# Substitutions in a nanobody against a bacterial head-tail adaptor protein

Target, a bacterial head-tail adaptor protein: MALAAGTLRETVLIEQQQETRNALGETTVAWVPFATRRASVESISYQEQERRKQIGGTGTFVVRCRFVDGITGKMRVKWSSRSDRLLYIASVVERGHRDEHELTCDEKAT

Starting nanobody, numbered sequentially along its chain: QVQLQESGGGLVQAGGSLRLSCAASGSDFSDDAMGWYRQAPGKQREFVAISFLGVTHYAGSVKGRFTISRDNAKNTVYLQMNSLEPEDTAVYYCNVERNDKYYWGQGTQVTVSA

The predicted pose of the binder on its target:
């Protein structure tokens, strides 16, 4: 079942970590863009969380978008259309044959 | 096929301002991410700013000093750079993300002297 364009009402920025060295030789980490997507973002109920065996922080969300080549569970989703809320990817599931990604994410206190 | 042409680079003293422009040839890009990256000598290319569907995002090092904007009727993205510092010296590249592909311009040199 492919995503219909009308269901992708949110704007997200998928970010990855990039390590750099500063002038003092220290390794620093910044979150940098990996991809931009229209997406659906839905919170999931407690019963659904138990059924999926998900690990939650302040809440668990499912993000659905078009296929994102190279996406990993070490990345995060910035929910740009909703106050830049940060959703950390816990699992990445490909749906179809390079059609869609379903990302189970946790919103964590930082 | 997407072709990008940056302009507006140059030499400026620290504390000064520059405005970069990037014109994209081809079809309408209103629904595509457009942005700016930069590469200083000996360093990897780094993100500066992105505009996607009315939302903007900036690298922490430029937030508050740089402003991205776009004119979708002209397929053009702009980067207003204020309070420039010598560390902003780099080649600045325009970028478009369309259909899961990235397209890059040839770059424009920005040099900030002390």
């Amino acid at each position: 079942m492919a995503l219909a364009a009308g269901t992708l009402r949110e704007t997200v920025l998928i970010e990855q970590q990039q390590e750099t060295r500063n002038a003092l030789g220290e390794t620093t980490v910044a979150w940098v863009p990996f991809a931009t997507r229209r997406a659906s973002v839905e919170s999931i109920s407690y019963q659904e969380q138990e059924r999926r065996k998900q690990i939650g922080g302040t809440g668990t969300f499912v993000v659905r978008c078009r296929f994102v080549d190279g996406i990993t569970g070490k990345m995060r989703v910035k929910w740009s259309s909703r106050s830049d809320r940060l959703l950390y990817i816990a699992s990445v599931v490909e749906r179809g044959h390079r059609d869609e990604h379903e990302l189970t994410c946790d919103e964590k206190a930082t | 096929q997407v072709q990008l042409q940056e302009s507006g680079g140059g030499l400026v003293q620290a504390g000064g301002s520059l405005r970069l422009s990037c014109a994209a040839s081809g079809s309408d890009f209103s629904d595509d991410a457009m942005g700016w990256y930069r590469q200083a000598p000996g360093k990897q290319r780094e993100f500066v700013a992105i505009s996607f569907l009315g939302v903007t995002h900036y690298a922490g090092s430029v937030k508050g000093r740089f402003t991205i904007s776009r004119d979708n009727a002209k397929n053009t993205v702009y980067l207003q750079m204020n309070s420039l510092e010598p560390e902003d010296t780099a080649v600045y590249y325009c970028n478009v993300e369309r259909n899961d592909k990235y397209y890059w311009g040839q770059g424009t040199q920005v040099t900030v002297s002390a």

All structures and outcomes described here are a model's predictions and have not been verified by experiment.

## E97D

In the nanobody's CDR3, E97 lay against target A35, hydrogen-bonded to the backbone and side chain of target T36, and formed a salt bridge with target R37. Shortening it to aspartate reduced predicted binding, so the starting design remained the parent sequence. The model could not place the mutant reliably. Since the charge was preserved, the extra reach of glutamate probably mattered.

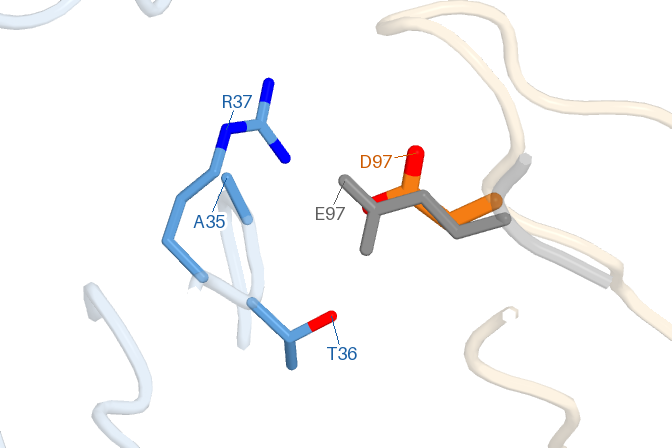
E97D beside target A35, T36 and R37, with the old side chain in gray, the new one in orange and target residues in blue. These views use one predicted model apiece and draw its polar contacts as dashes; a bond that most other predictions lack is treated as absent in the text.

## I50H

Histidine replaced I50, a CDR2 residue that only grazed target T36. This mutant was inferior by the score and was dropped. No dependable binding geometry emerged, but a rigid polar ring may have fitted poorly where an aliphatic side chain had been.

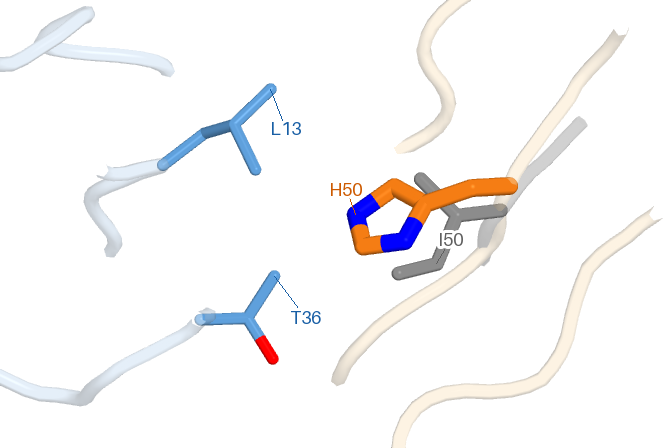
I50H with target L13 and T36.

## A33K

The methyl group of A33, in CDR1, rested against target T36. Lysine here was predicted to destabilize the complex and was not kept. Its contacts were uncertain, though a long, charged side chain plausibly lacked room.

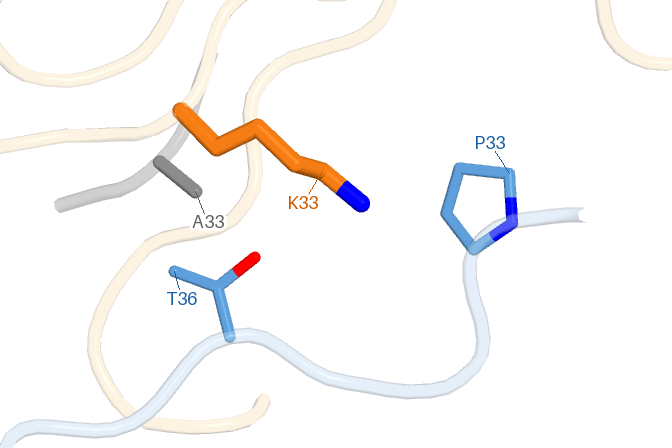
A33K near target P33 and T36.

## A33L

Leucine offered a larger but uncharged replacement for binder A33 against target T36. By the model, this mutant was less likely to bind than the parent sequence, which was retained. It had no convincing placement, and together with the lysine result it suggested a limit on size.

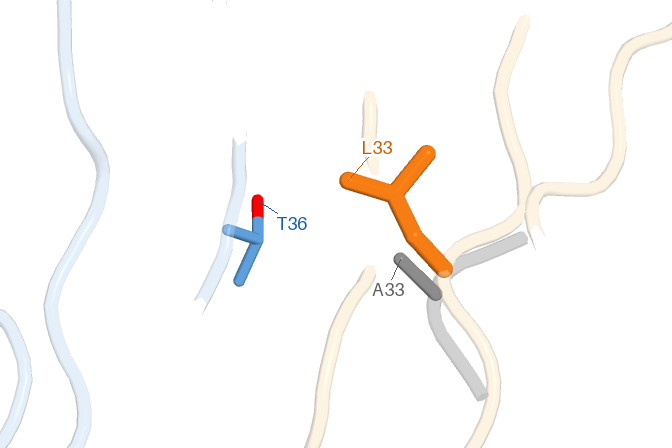
A33L facing target T36.

## A33L and L53D

A33L, opposite target T36, was combined with L53D in CDR2, where leucine had touched target R38. The pair was predicted to bind more weakly and was discarded. The model gave no trustworthy arrangement. Aspartate can pair with arginine, but any such benefit apparently did not offset the cost of A33L.

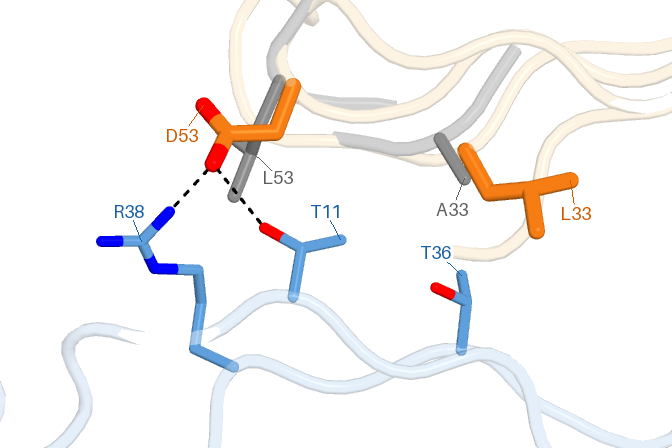
A33L and L53D with target T11, T36 and R38.

## F52L

The ring of F52 in CDR2 spanned target T11, T36 and R37. Exchanging it for leucine reduced predicted binding, and phenylalanine stayed. The mutant's position on the target was unresolved; a smaller, branched side chain probably could not cover the same surface.

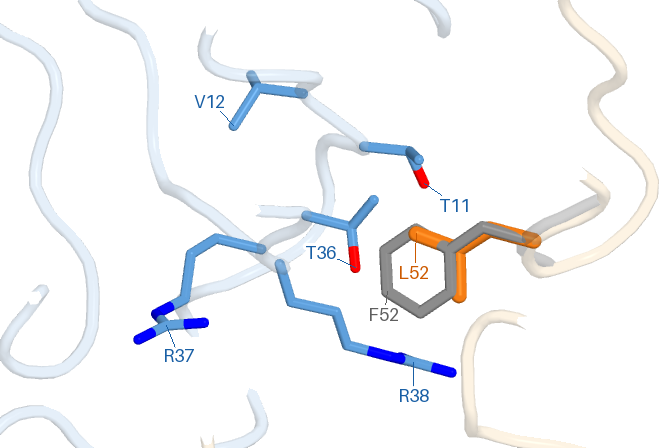
F52L, overlaid on the parent sequence's pose, with target T11, V12 and T36 to R38.

## A33P and R98G

Proline replaced binder A33, next to target T36, while glycine replaced R98, a CDR3 residue without a lasting target contact. The mutant was inferior by the score and was set aside, with no reliable complex to inspect. Proline restricts a backbone and glycine loosens it, so either might have disturbed the binding loops.

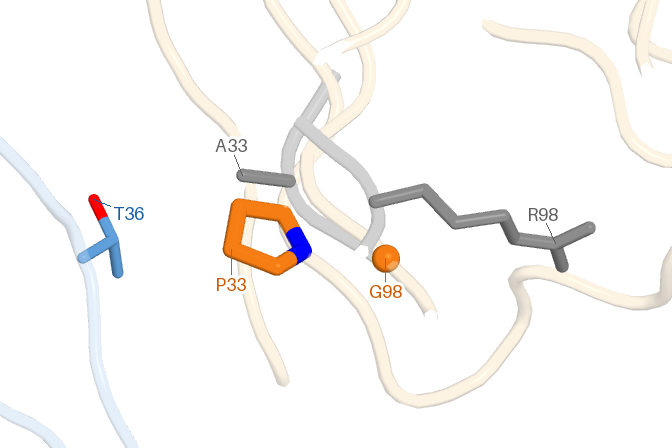
A33P and R98G with target T36.

## I50E and E97R

I50E added a charge where the binder had brushed target T36, and E97R reversed the charge that engaged target A35, T36 and R37. Together they were predicted to destabilize the complex, and neither was kept. Their contacts could not be established. Repulsion between binder R97 and target R37 was plausible, although I50E may also have contributed.

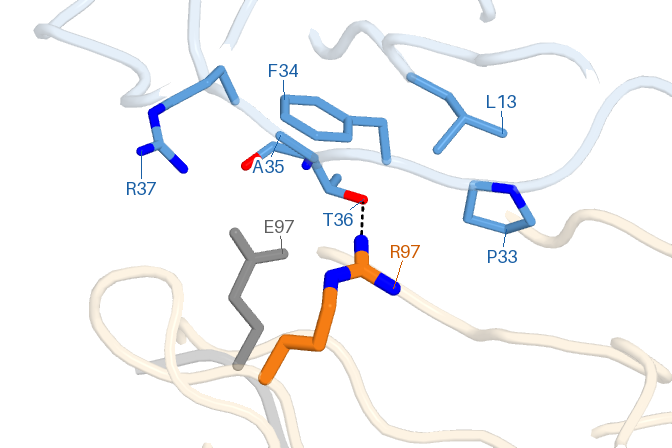
E97R with target L13 and P33 to R37.

## V55D

V55 in CDR2, which leaned on target S80, became aspartate. Predicted binding improved, and this mutant became the parent sequence. D55 stayed against S80 and hydrogen-bonded to both it and target T11, while binder D31 gained a salt bridge with target R38. The two target hydroxyls probably suited a carboxylate better than valine, whose side chain cannot form hydrogen bonds.

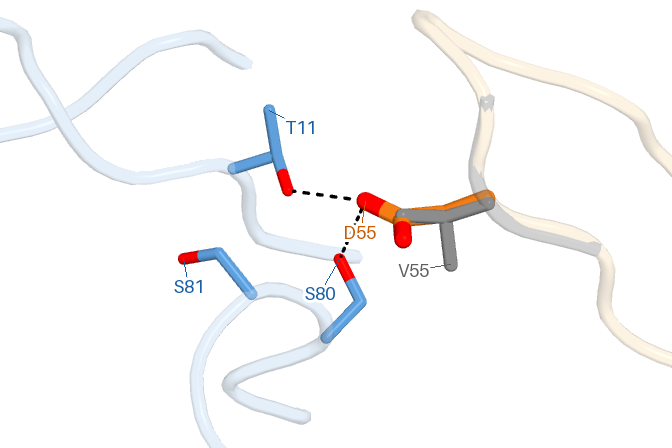
V55D beside target T11, S80 and S81.

## F52W

Binder F52, now touching target T36 and R37, was enlarged to tryptophan. The mutant was predicted to bind more tightly and was carried forward. W52 reached target T11 and R38 as well, and framework R45 gained a backbone hydrogen bond to target Q18. Meanwhile, binder D31 and L53 lost their contacts with target R38, as did binder H57 with target S80. The broader aromatic surface may have outweighed those losses.

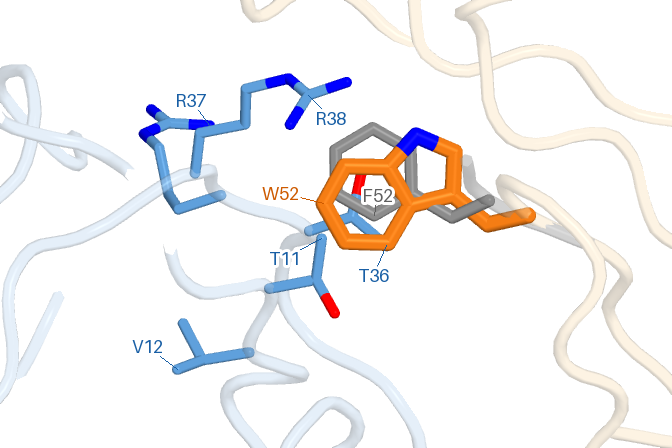
F52W with target T11, V12 and T36 to R38.

## R98Y and Y102V

Two CDR3 residues changed together: R98, which had no consistent target partner, and Y102, which hydrogen-bonded to the backbone of target F34. The mutant was superior by the score, and both substitutions entered the parent sequence. Neither Y98 nor V102 held a persistent target contact, and binder W52 lost its contact with target R38. The contacts therefore did not explain the gain.

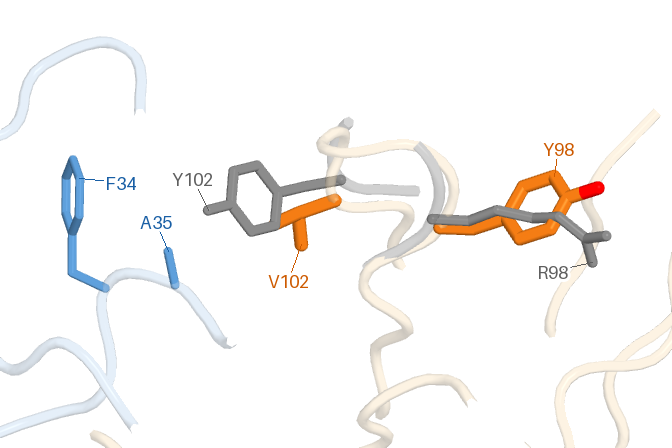
R98Y and Y102V with target F34 and A35.

## H57Q

Glutamine replaced H57, a CDR2 residue lying against target L13 and K78. Predicted binding was essentially unchanged, so histidine was retained. Q57 hydrogen-bonded to target E15 and K78, while binder L53 and D100 settled against target T11 and R37, respectively. The new interactions seemed to compensate for the lost ring without exceeding it.

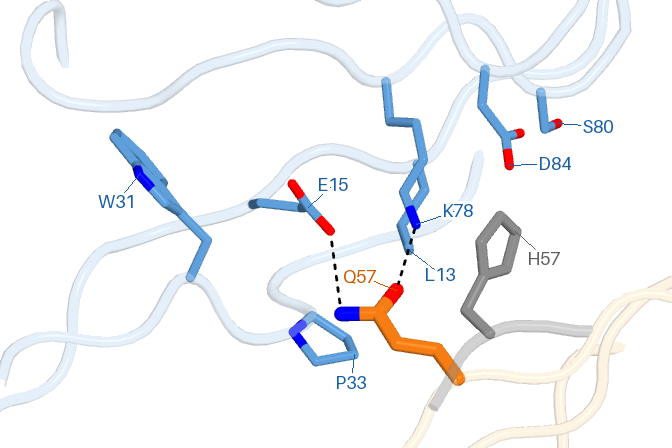
H57Q among target residues including L13, E15 and K78.

## W52F and D55Y

Binder W52, covering target T11, T36 and R37, returned to phenylalanine, and D55, by now only skimming target T11 and S80, became tyrosine. The pair was predicted to stabilize the complex and was adopted. F52 kept the same partners, while Y55 lay across target T11, S80 and S81. Binder I50 gained contact with target L13, and binder L53 with target T11 and R38, although framework Q44 lost a hydrogen bond to the backbone of target E19.

Tryptophan had been preferred alongside D55, so the best ring size at position 52 may depend on its neighbors. Alternatively, tyrosine may have outweighed a cost of the reversion; neither substitution was tested alone in this background.

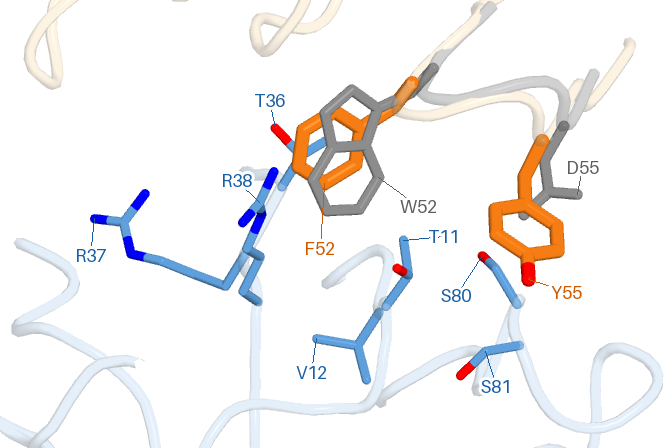
W52F and D55Y with target T11, V12, T36 to R38, S80 and S81.

## F52Y

Tyrosine added a hydroxyl to the binder ring that covered target T11, T36 and R37. By the model, the mutant was about as likely to bind as the parent sequence, which kept F52. Y52 preserved those contacts and hydrogen-bonded to the backbone of target R38. That bond may only have repaid the cost of taking the hydroxyl out of water.

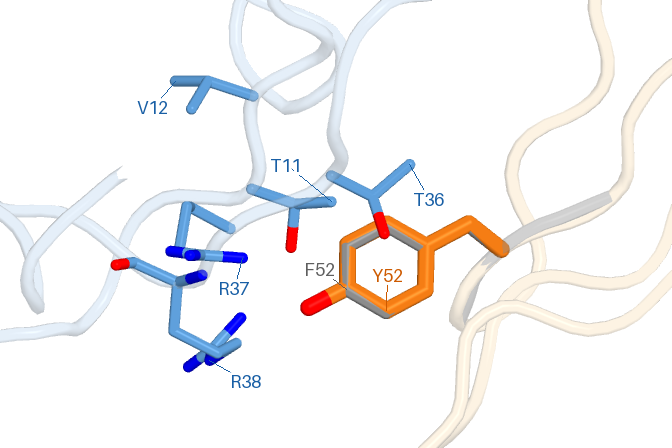
F52Y beside target T11, V12 and T36 to R38.

## Y55D and D100S

Binder Y55, against target T11, S80 and S81, went back to aspartate, while serine replaced D100, the CDR3 residue salt-bridged to target R37 and R66. Predicted binding was greatly reduced, and the mutant was rejected. D55 touched target S80 and hydrogen-bonded to it and T11, but S100 found no stable partner. Binder R45 and H57 also lost hydrogen bonds to target Q18 and S80, and binder I50 left target L13. Losing both aromatic coverage and charge pairing was the likely cause, though their shares could not be separated.

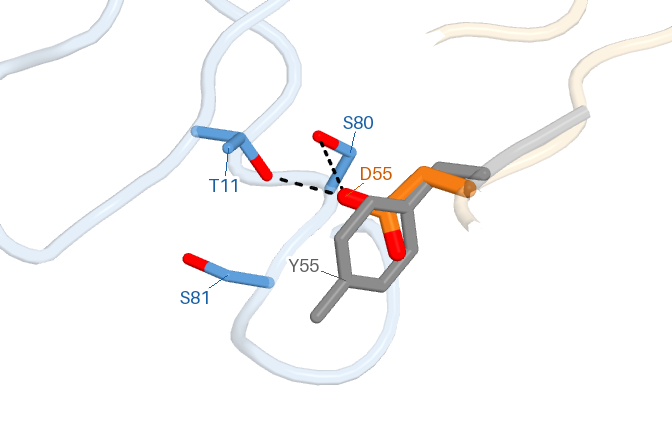
Y55D with target T11, S80 and S81.

## A33D

Aspartate replaced binder A33 at its contact with target T36. The mutant was predicted to bind far more weakly, so alanine remained. D33 kept the contact and even hydrogen-bonded to T36, but binder F52 moved from target R37 toward L13 and S80. Binder I50 and E97 also lost contact with target L13 and A35, respectively. Accommodating a larger, charged group apparently disrupted more than the new bond could repay.

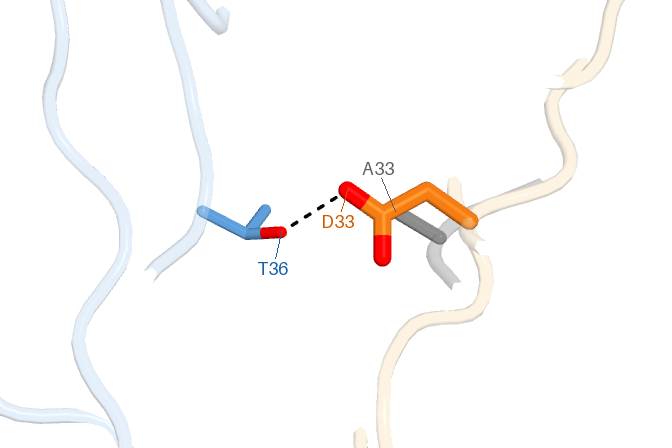
A33D facing target T36.

## D31Y and H57K

Tyrosine replaced D31 in CDR1, which in this parent sequence again formed a salt bridge with target R38. Lysine replaced binder H57, which touched target L13 and K78 and hydrogen-bonded to S80. The mutant was far inferior by the score and was not retained. Its placement was uncertain, but removing an acid near target R38 and adding a positive charge near target K78 could each have been costly.

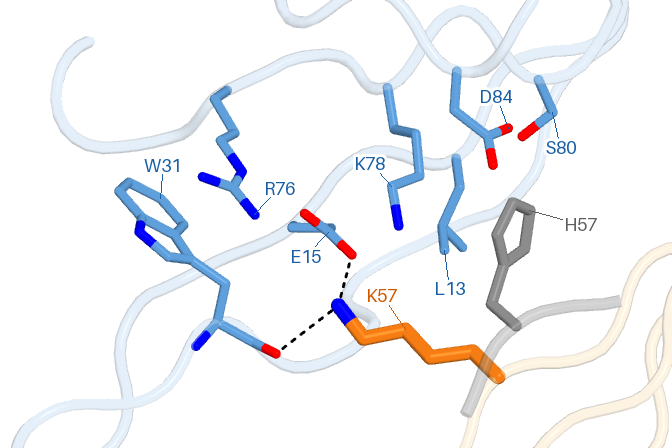
H57K among target residues including L13, K78 and S80.

## I50T and F52P

In CDR2, threonine replaced I50, now against target L13 and P33, and proline replaced F52, over target T11, T36 and R37. The pair was predicted to destabilize the complex severely and was dropped. T50 only brushed its partners, and P52 retained just T36. Binder E97 gained packing against target T36, but binder R45 lost its bond to target Q18. Reduced nonpolar coverage probably mattered, and proline may also have distorted the loop.

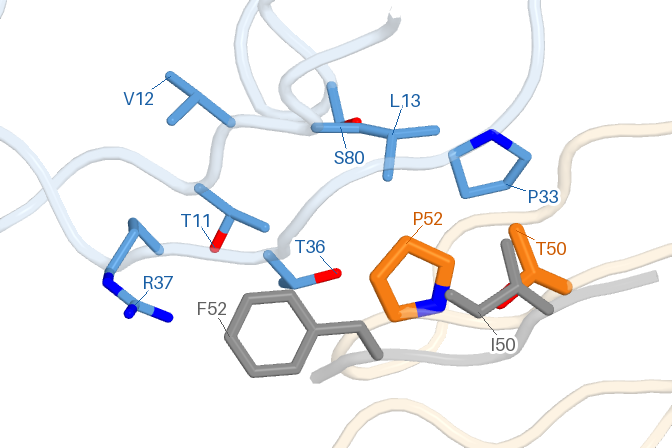
I50T and F52P with target residues including T11, L13, P33, T36 and R37.

## L53D and H57T

Binder L53, touching target T11 and R38, became aspartate, and H57, contacting target L13, K78 and S80, became threonine. Predicted binding stayed about the same, and the parent sequence was kept. D53 remained against T11, hydrogen-bonded to it and formed a salt bridge with R38, whereas T57 touched only L13. A gain at one site may have canceled a loss at the other, or both substitutions may have been nearly neutral.

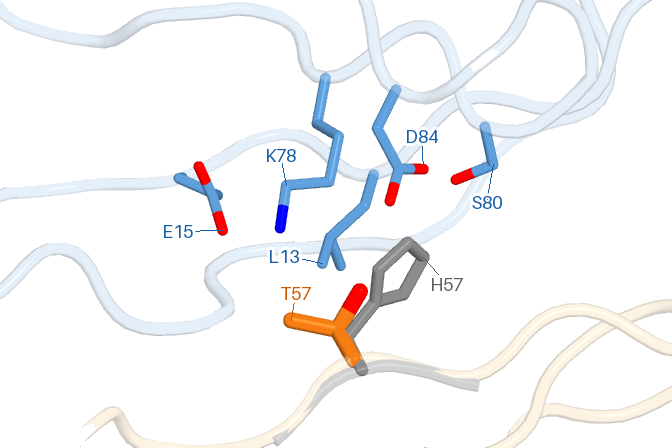
H57T with target L13, E15, K78, S80 and D84.

## The final design and what the target wants

The best design carried V55Y, R98Y and Y102V. It was far superior to the starting nanobody by the score, and its interface was predicted with confidence.

Final sequence: QVQLQESGGGLVQAGGSLRLSCAASGSDFSDDAMGWYRQAPGKQREFVAISFLGYTHYAGSVKGRFTISRDNAKNTVYLQMNSLEPEDTAVYYCNVEYNDKVYWGQGTQVTVSA

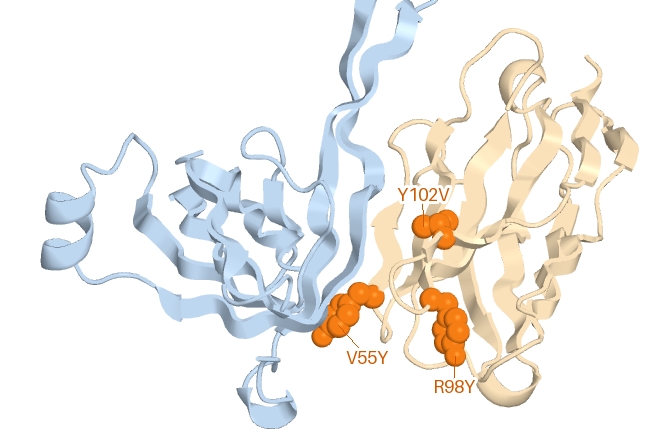
The final complex, with the target in pale blue, the binder in pale orange and side chains that differ from the start as orange spheres.

The predictions favored a binder that covered the target's strands with nonpolar side chains and met its arginines with acids. In CDR2, this meant an aromatic ring at position 52 over target T11, T36 and R37, and tyrosine at 55 reaching the target's S80 and S81 loop. Binder I50 and framework F47 extended that coverage across target L13, V32 and P33. Position 33 did best as alanine, close against target T36.

Among the polar contacts, the model preferred glutamate at 97, long enough to engage target T36 and R37. The best design also paired binder D100 with target R37 and R66, and binder D31 with target R38, although neither acid was tested alone. Position 57 accepted histidine or glutamine, and the hydrogen bond from Y102 was dispensable when R98Y accompanied its removal.

The predictions argued against enlarging binder A33, removing the aromatic ring at 52 or shortening E97, and more tentatively against placing positive charges opposite target R37 or K78. An added hydrogen bond did not by itself ensure better predicted binding, especially when the surrounding packing suffered.